User: The target is small ribosomal subunit protein uS10: MATKKIRIRLKAYEHRILDAAAEKIVETAKRTNAEVSGPIPLPTDRSVYTVIRATHKYKDSREQFEMRTHKRLIDIIEPTQKTVDSLMKLDLPSGVNIEIKL

The starting nanobody, numbered sequentially along its chain, is: QLQLVESGGGLVQAGGSLRLSCTASGSVSLAGWFRQGPGKEREFVAVINFNDGSTYYVDSVKGRFTISRDNAKNTLYLQMNSLKSEDTAVYYCAAAQGSTIALSYWGKGTRVTVSS

Predicted complex (target, then binder):
């Protein structure tokens, strides 16, 4: 039971680039004969910002902006040497935060 | 523009030890060692996450090689023990900055030769 796995957590403000990055990782792992679990969506983080414009002096002019951080989890089980080599060479979009646990 | 400089390569007898170093010109998040033997494709050796210290090794070096880092010096190390002739290769340091897994920065390599 000394199964080795690599855990990858992905975060982005845009779900489209997040899912594109996740797809690249999954495809790479499958192409190199590694077993993949996920991508599993994790709870979305929400931040709300209230902005009051200086020129709106006689009406309630509060504007709210919402930033959602979308998250995905991918486990790669029994990665091969080729799997790790290929993952380290991927071209991934710049708007995706990727954390790896080896 | 991150730059990586390897050092510590050389000639060593089988069973011996050698320590490679790789100094980065700035902060790194993920870094590792790759090697290319004569007439072979470049292969993964070991990788370390500079943030949490977690490591991953190719099976052929487990128990013999140890990857480590010094975050203050932006430096990556590879301690190679019980060296075998099949470990003969050019060893490359590679690294990533920020929150990515892609190793976009590569050193020029340092040569390790293990004689029998």
């Amino acid at each position: 039971m000394a199964t080795k796995k690599i855990r990858i957590r992905l975060k982005a403000y845009e779900h489209r680039i997040l899912d594109a990055a996740a797809e690249k990782i999954v495809e790479t792992a499958k192409r190199t004969n590694a077993e993949v679990s996920g991508p599993i969506p994790l709870p979305t983080d929400r931040s709300v910002y209230t902005v009051i414009r200086a020129t709106h002096k006689y009406k309630d002019s509060r504007e709210q902006f919402e930033m959602r951080t979308h998250k995905r989890l991918i486990d790669i089980i029994e990665p091969t040497q080729k799997t790790v080599d290929s993952l380290m060479k991927l071209d991934l979009p710049s708007g995706v935060n990727i954390e790896i646990k080896l | 523009q991150l730059q990586l400089v390897e050092s510590g390569g050389g000639l060593v007898q089988a069973g011996g030890s050698l320590r490679l170093s790789c100094t980065a010109s700035g902060s790194v998040s993920l870094a590792g060692w790759f090697r290319q033997g004569p007439g072979k494709e470049r292969e993964f050796v070991a990788v370390i996450n500079f943030n949490d210290g977690s490591t991953y090794y190719v099976d052929s070096v487990k128990g013999r090689f140890t990857i480590s880092r010094d975050n203050a010096k932006n430096t990556l190390y590879l301690q190679m023990n019980s060296l075998k002739s099949e470990d003969t290769a050019v060893y490359y340091c590679a690294a990533a900055q920020g929150s990515t897994i892609a190793l976009s920065y590569w050193g020029k390599g340092t040569r390790v030769t293990v004689s029998s």

Expert: All structures and binding effects here are computed predictions, and none is measured.

User: The first candidate mutates the binder's threonine 100 to arginine, in the CDR3 loop, where threonine only grazes the target's Ile98. Does the binder hold on any differently?

Expert: Yes, it is predicted to lose much of its hold. No reliable bound arrangement emerges, so there are no new contacts to interpret. A long, charged side chain may be hard to accommodate here.

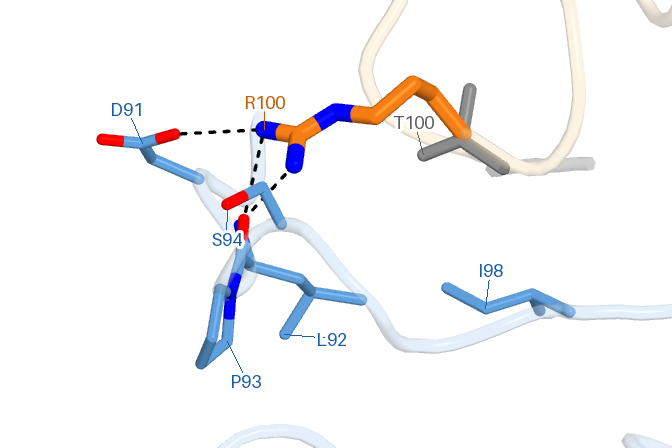
Threonine 100 to arginine, with the old side chain gray, the new one orange, and target Asp91, Leu92, Pro93, Ser94 and Ile98 blue. Here and below, any dashes link polar atoms that lie close in one sampled model; only those that persist from model to model count as bonds in the text.

User: The binder's Thr55, in CDR2, brushes the target's Lys4 and Leu102. True or false: threonine 55 to valine strengthens binding.

Expert: False; predicted binding is essentially unchanged. Valine brushes the same residues with a similar shape, suggesting that the hydroxyl matters little. The starting design remains the parent.

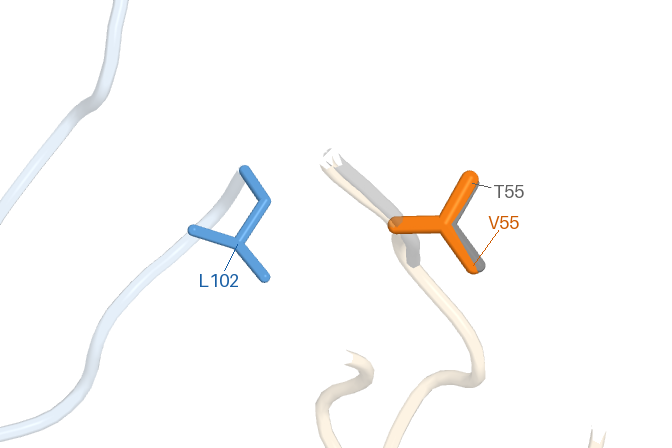
Threonine 55 to valine, beside target Leu102.

User: In CDR3, Leu103 rests against the target's helical Met88, and their backbones share a hydrogen bond. Rate leucine 103 to phenylalanine as positive, negative or null for affinity.

Expert: Strongly negative, by prediction. The candidate has no dependable placement on the target. The rigid ring probably fits poorly where leucine lets the two backbones meet.

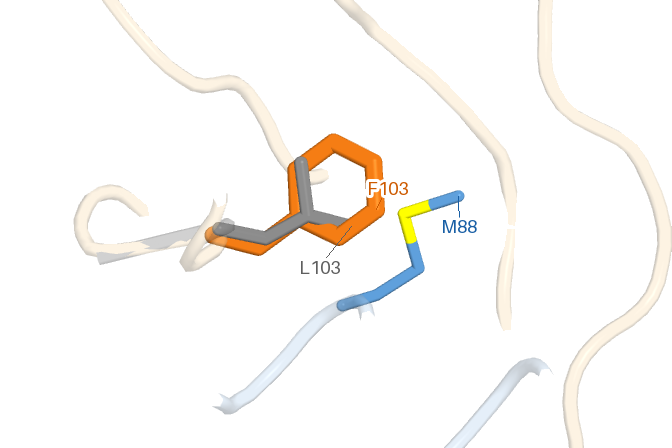
Leucine 103 to phenylalanine, beside target Met88.

User: Ser99 in CDR3 touches and hydrogen-bonds to Asn97 on a target strand, and pairs backbones with Ile98. Judge serine 99 to phenylalanine: does binding drop?

Expert: No, predicted binding climbs sharply, and this candidate becomes the parent. Phe99 gives up the hydrogen bond to Asn97 but keeps the backbone pairing and lies against the target's Asn97 and Glu99. A flat ring probably covers this strand better than a small side chain. Elsewhere, the binder's Phe44 replaces its Leu30 against target Met88, and its Tyr56 leaves target Ile6.

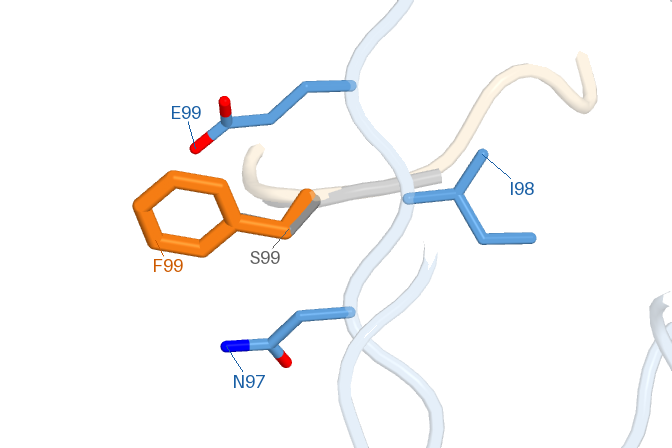
Serine 99 to phenylalanine, with target Asn97, Ile98 and Glu99.

User: With that ring lying on the target's Asn97 and Glu99, how does binding shift, if at all, on mutating phenylalanine 99 to aspartate?

Expert: It shifts far downward in the prediction. Asp99 touches and hydrogen-bonds to target Asn97 and keeps the backbone pairing, but loses contact with Glu99. The likely costs are the missing ring and a negative charge near that glutamate.

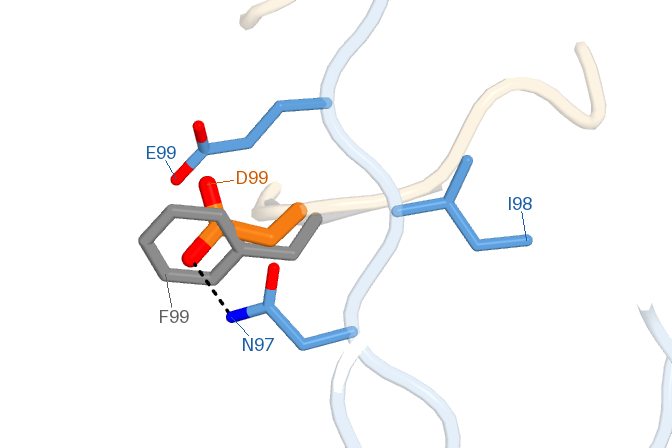
Phenylalanine 99 to aspartate, with target Asn97, Ile98 and Glu99.

User: Ile101 in CDR3 nestles among the target's Leu87, Leu92, Ile98 and Ile100. Could isoleucine 101 to methionine weaken the interaction?

Expert: Yes, it is predicted to weaken it. Methionine reaches target Ile25 and keeps the other contacts except Leu92. This hydrophobic pocket between helix and strand seems to prefer isoleucine's compact shape to a flexible chain.

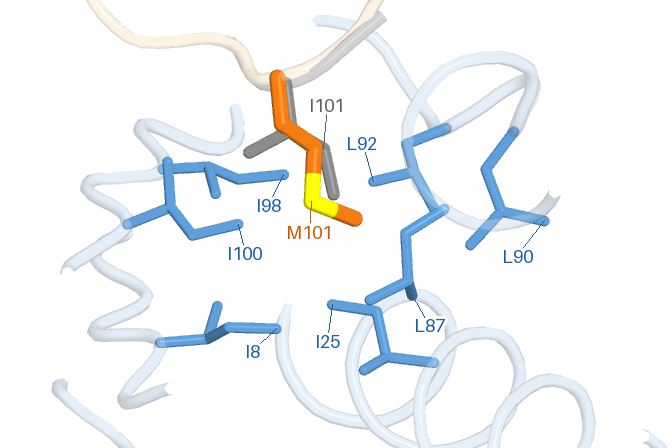
Isoleucine 101 to methionine, among target Ile25, Leu87, Leu92, Ile98 and Ile100.

User: Tyr56, at the end of CDR2, hydrogen-bonds to the backbone of target Pro79 and contacts Gln81, Val84 and Leu102. If we mutate tyrosine 56 to leucine, does the hold change?

Expert: Yes, the modelled hold is much weaker. Leucine contacts the target's Lys4, Ile6 and Leu102, losing the hydrogen bond and both helix contacts. The binder's Phe44 also leaves target Asp85 and Met88, among other shifts, and a new hydrogen bond from binder Glu43 to target Gln81 does not compensate. Tyrosine's reach and hydroxyl probably secure the binder against the helix.

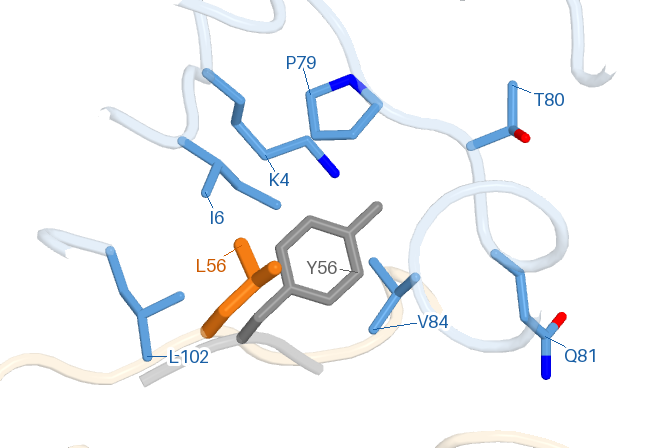
Tyrosine 56 to leucine, with target Lys4, Ile6, Pro79, Gln81, Val84 and Leu102.

User: Ser54 in CDR2 sits against the target's terminal Leu102 and hydrogen-bonds to its backbone. True or false: serine 54 to leucine strengthens binding.

Expert: False; predicted binding gets far weaker, and no convincing complex forms. Leucine's side chain cannot make that hydrogen bond, and its bulk may crowd the end of the target chain.

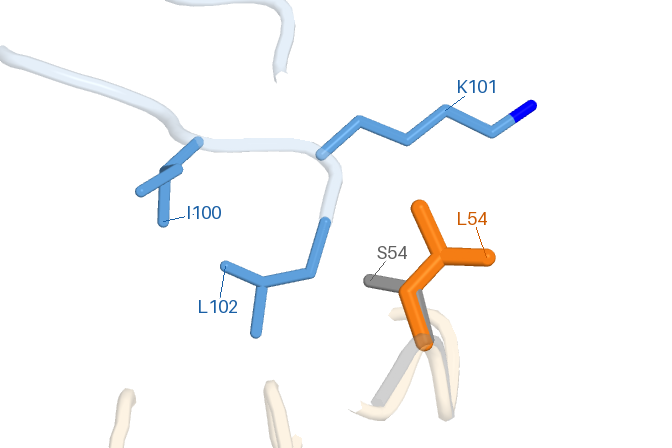
Serine 54 to leucine, laid onto the parent's pose beside target Ile100, Lys101 and Leu102.

User: Ile48, at the start of CDR2, makes only glancing contact with target Leu102. Is isoleucine 48 to methionine positive, negative or null for affinity?

Expert: Negative, with a large predicted loss. Methionine's contact is just as faint, so direct packing does not explain it. The binder's Phe44 leaves target Met88 and its Arg42 nears the like-charged target Lys89, although its Leu30 and Glu43 gain contacts. Isoleucine may support the shape of the binding face from within.

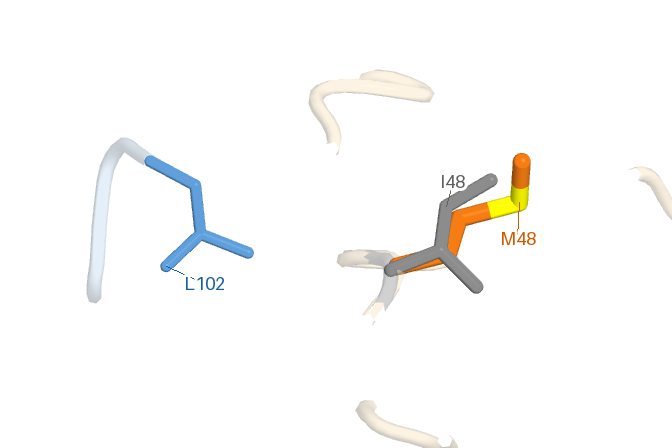
Isoleucine 48 to methionine, near target Leu102.

User: Back to the binder's Leu103, with its packing and backbone bond to target Met88. Judge leucine 103 to methionine: does binding drop?

Expert: Yes, computed binding drops steeply. Methionine keeps both interactions, so the contacts leave the loss unexplained. Leucine's particular branched shape may matter more than hydrophobicity alone.

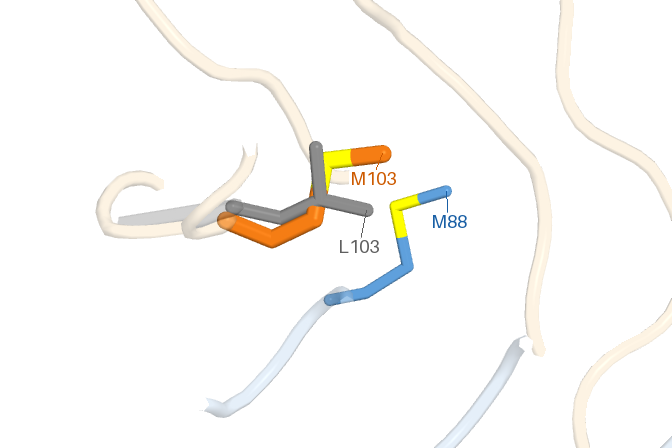
Leucine 103 to methionine, beside target Met88.

User: The binder's Ile101 occupies the pocket of target Leu87, Leu92, Ile98 and Ile100. Can you tell me how binding shifts with isoleucine 101 to leucine?

Expert: It is predicted to shift a long way down. Leucine touches the target's Ile25, Ile98 and Ile100 but loses Leu87 and Leu92. The binder's Phe44 and Val47 also leave target Met88, while its Leu30 meets it. Moving the branch one carbon outward apparently spoils the fit, even at equal size.

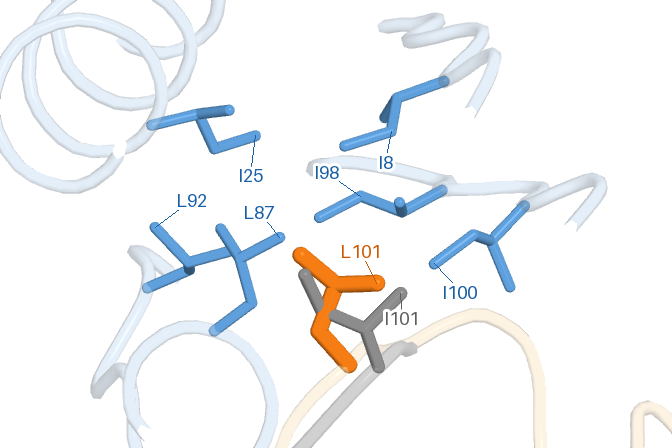
Isoleucine 101 to leucine, among target Ile25, Leu87, Leu92, Ile98 and Ile100.

User: Could leucine 103 to tryptophan, where the binder leans on target Met88 and bonds to its backbone, weaken the interaction?

Expert: Yes, it is expected to weaken it greatly. As with phenylalanine, no trustworthy bound structure appears, which suggests too little room for an aromatic ring against this helix.

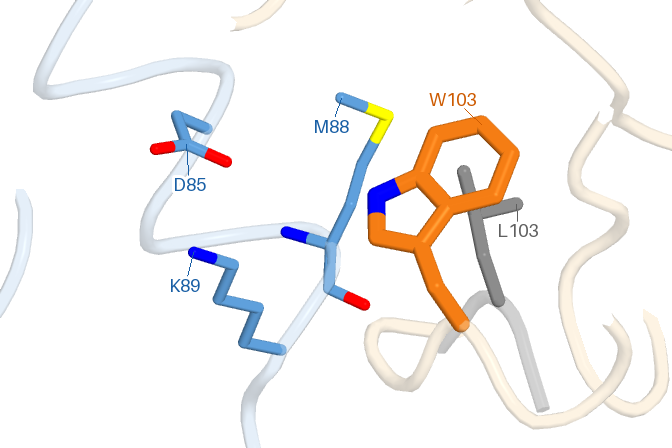
Leucine 103 to tryptophan, laid onto the parent's pose beside target Asp85, Met88 and Lys89.

User: The binder's Ile48 only skims target Leu102. If we mutate isoleucine 48 to asparagine, does it hold on differently?

Expert: Yes, its predicted grip is far weaker. Asparagine has no consistent target contact. The binder's Phe44 and Ile101 lose target Met88 and Leu92 respectively, and its Lys62 approaches the like-charged target Lys4, though its Leu30 and Tyr56 gain contacts. Together with methionine, this points to an indirect structural role for isoleucine.

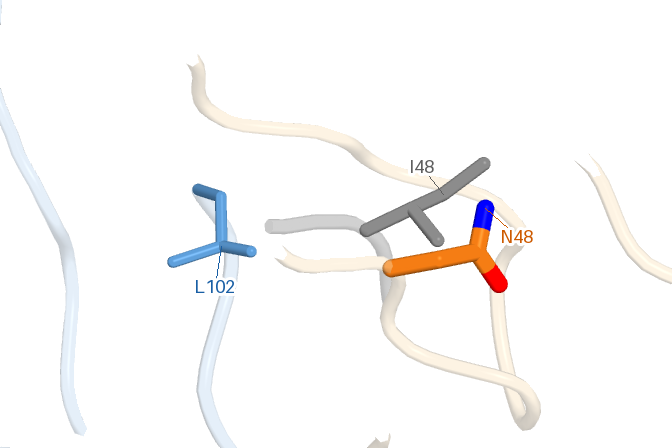
Isoleucine 48 to asparagine, near target Leu102.

User: In the current parent, Thr55 lightly touches target Leu102. True or false: threonine 55 to phenylalanine strengthens binding.

Expert: True, predicted binding improves, and this candidate becomes the parent, carrying Phe99 along. Phe55 itself only brushes the target's Lys4 and Leu102. The binder's Ser54 gains target Lys101 and its Leu30 regains Met88, while its Tyr56 loses Leu102. The ring may settle its neighbours in a way the smaller valine does not, but its own contacts do not explain the gain.

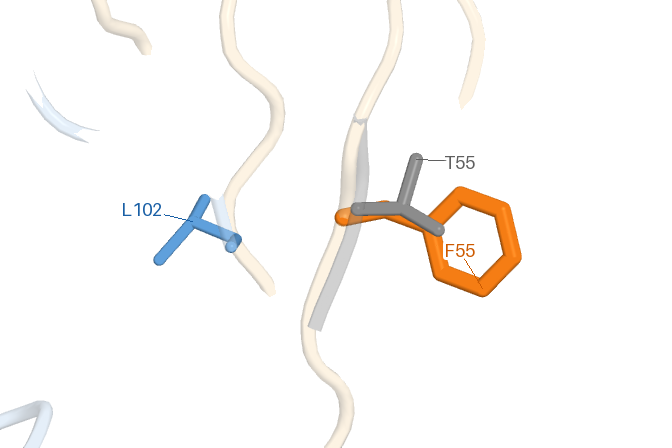
Threonine 55 to phenylalanine, beside target Leu102.

User: Asn49 in CDR2 hydrogen-bonds to the backbone of target Ile100. Rate asparagine 49 to tryptophan as positive, negative or null.

Expert: Heavily negative for predicted affinity. The binder adopts a different pose, with Trp49 against the target's Arg53 and Glu63. The large ring probably cannot fit where asparagine bonds to the strand.

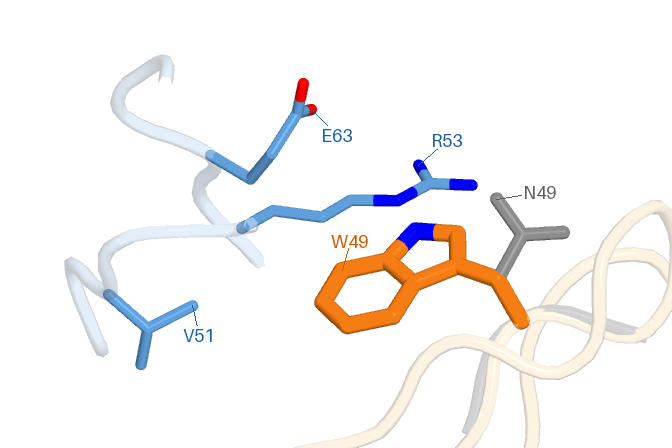
Asparagine 49 to tryptophan, with the parent laid onto the new pose near target Val51, Arg53 and Glu63.

User: The binder's Phe99 covers target Asn97 and Glu99 and pairs backbones with Ile98. Judge phenylalanine 99 to histidine: does binding drop?

Expert: No, it holds about steady in the prediction, and the parent keeps phenylalanine. Histidine retains the backbone pairing and Asn97 contact, trading the Glu99 contact for a hydrogen bond to Asn97. Serine and aspartate make that bond too, so the ring is probably what counts.

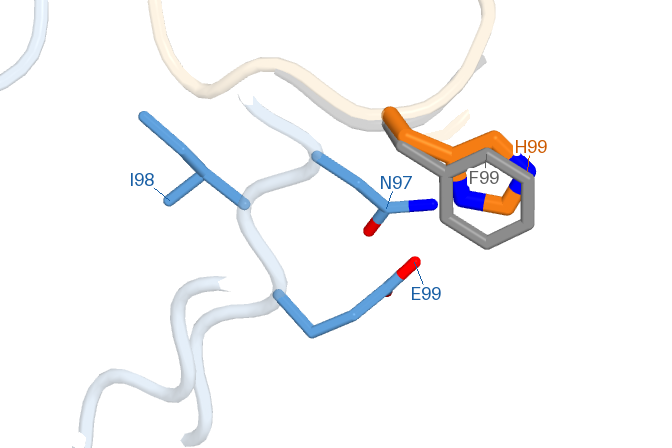
Phenylalanine 99 to histidine, with target Asn97, Ile98 and Glu99.

User: The binder's Ser54 now contacts target Lys101 and Leu102, still bonding to the latter's backbone. How does binding shift, if at all, with serine 54 to tyrosine?

Expert: Predicted binding shifts sharply downward, with no well-defined complex. Tyrosine has a hydroxyl but carries it much farther out, and like leucine it is probably too bulky here.

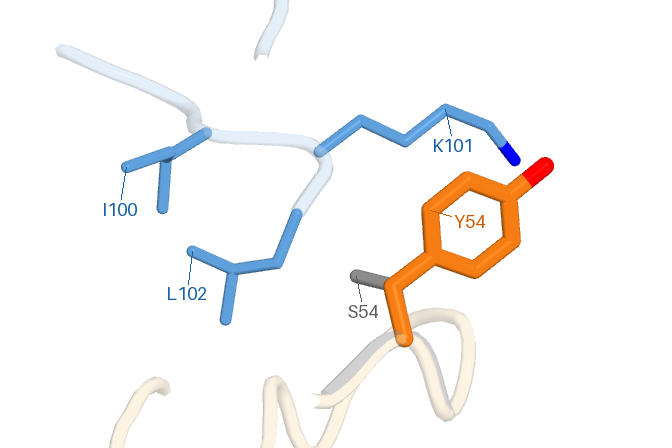
Serine 54 to tyrosine, laid onto the parent's pose beside target Ile100, Lys101 and Leu102.

User: Which candidate ranks best overall, and what does this target want from a binder?

Expert: The best combines serine 99 to phenylalanine with threonine 55 to phenylalanine. It is predicted to bind far better than the start, with a confidently modelled interface. Its sequence is: QLQLVESGGGLVQAGGSLRLSCTASGSVSLAGWFRQGPGKEREFVAVINFNDGSFYYVDSVKGRFTISRDNAKNTLYLQMNSLKSEDTAVYYCAAAQGFTIALSYWGKGTRVTVSS

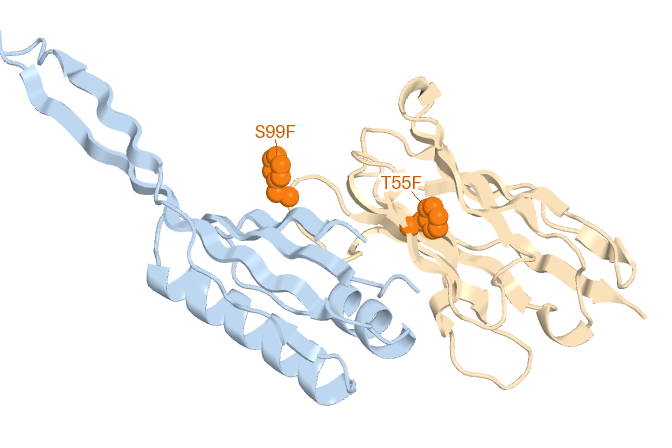
The final complex, with the target pale blue, the binder pale orange, and the binder's Phe55 and Phe99 as orange spheres.

The predictions favor closely fitted hydrophobic side chains combined with hydrogen bonds to the target's backbone. In CDR3, that means phenylalanine or histidine at 99 over the target strand, isoleucine at 101 in the pocket, and leucine at 103 against target Met88. Threonine stays at 100, where it pairs backbones with target Ile98 in the final complex.

In CDR2, they favor small, polar Asn49 and Ser54 bonding to the backbone of target Ile100 and Leu102, and Tyr56 reaching that of Pro79 and Gln81. The binder's Ile48 and Phe55 appear to help indirectly. Its Leu30, Phe44 and Val47 gather around target Met88, though no mutation tests them.

The predictions disfavor bulk at binder positions 49 and 54, aspartate at 99, arginine at 100, rings at 103, leucine at 56 and asparagine at 48. Even conservative hydrophobic swaps at 48, 101 and 103 cost predicted affinity, so those side chains are best kept in their exact shapes.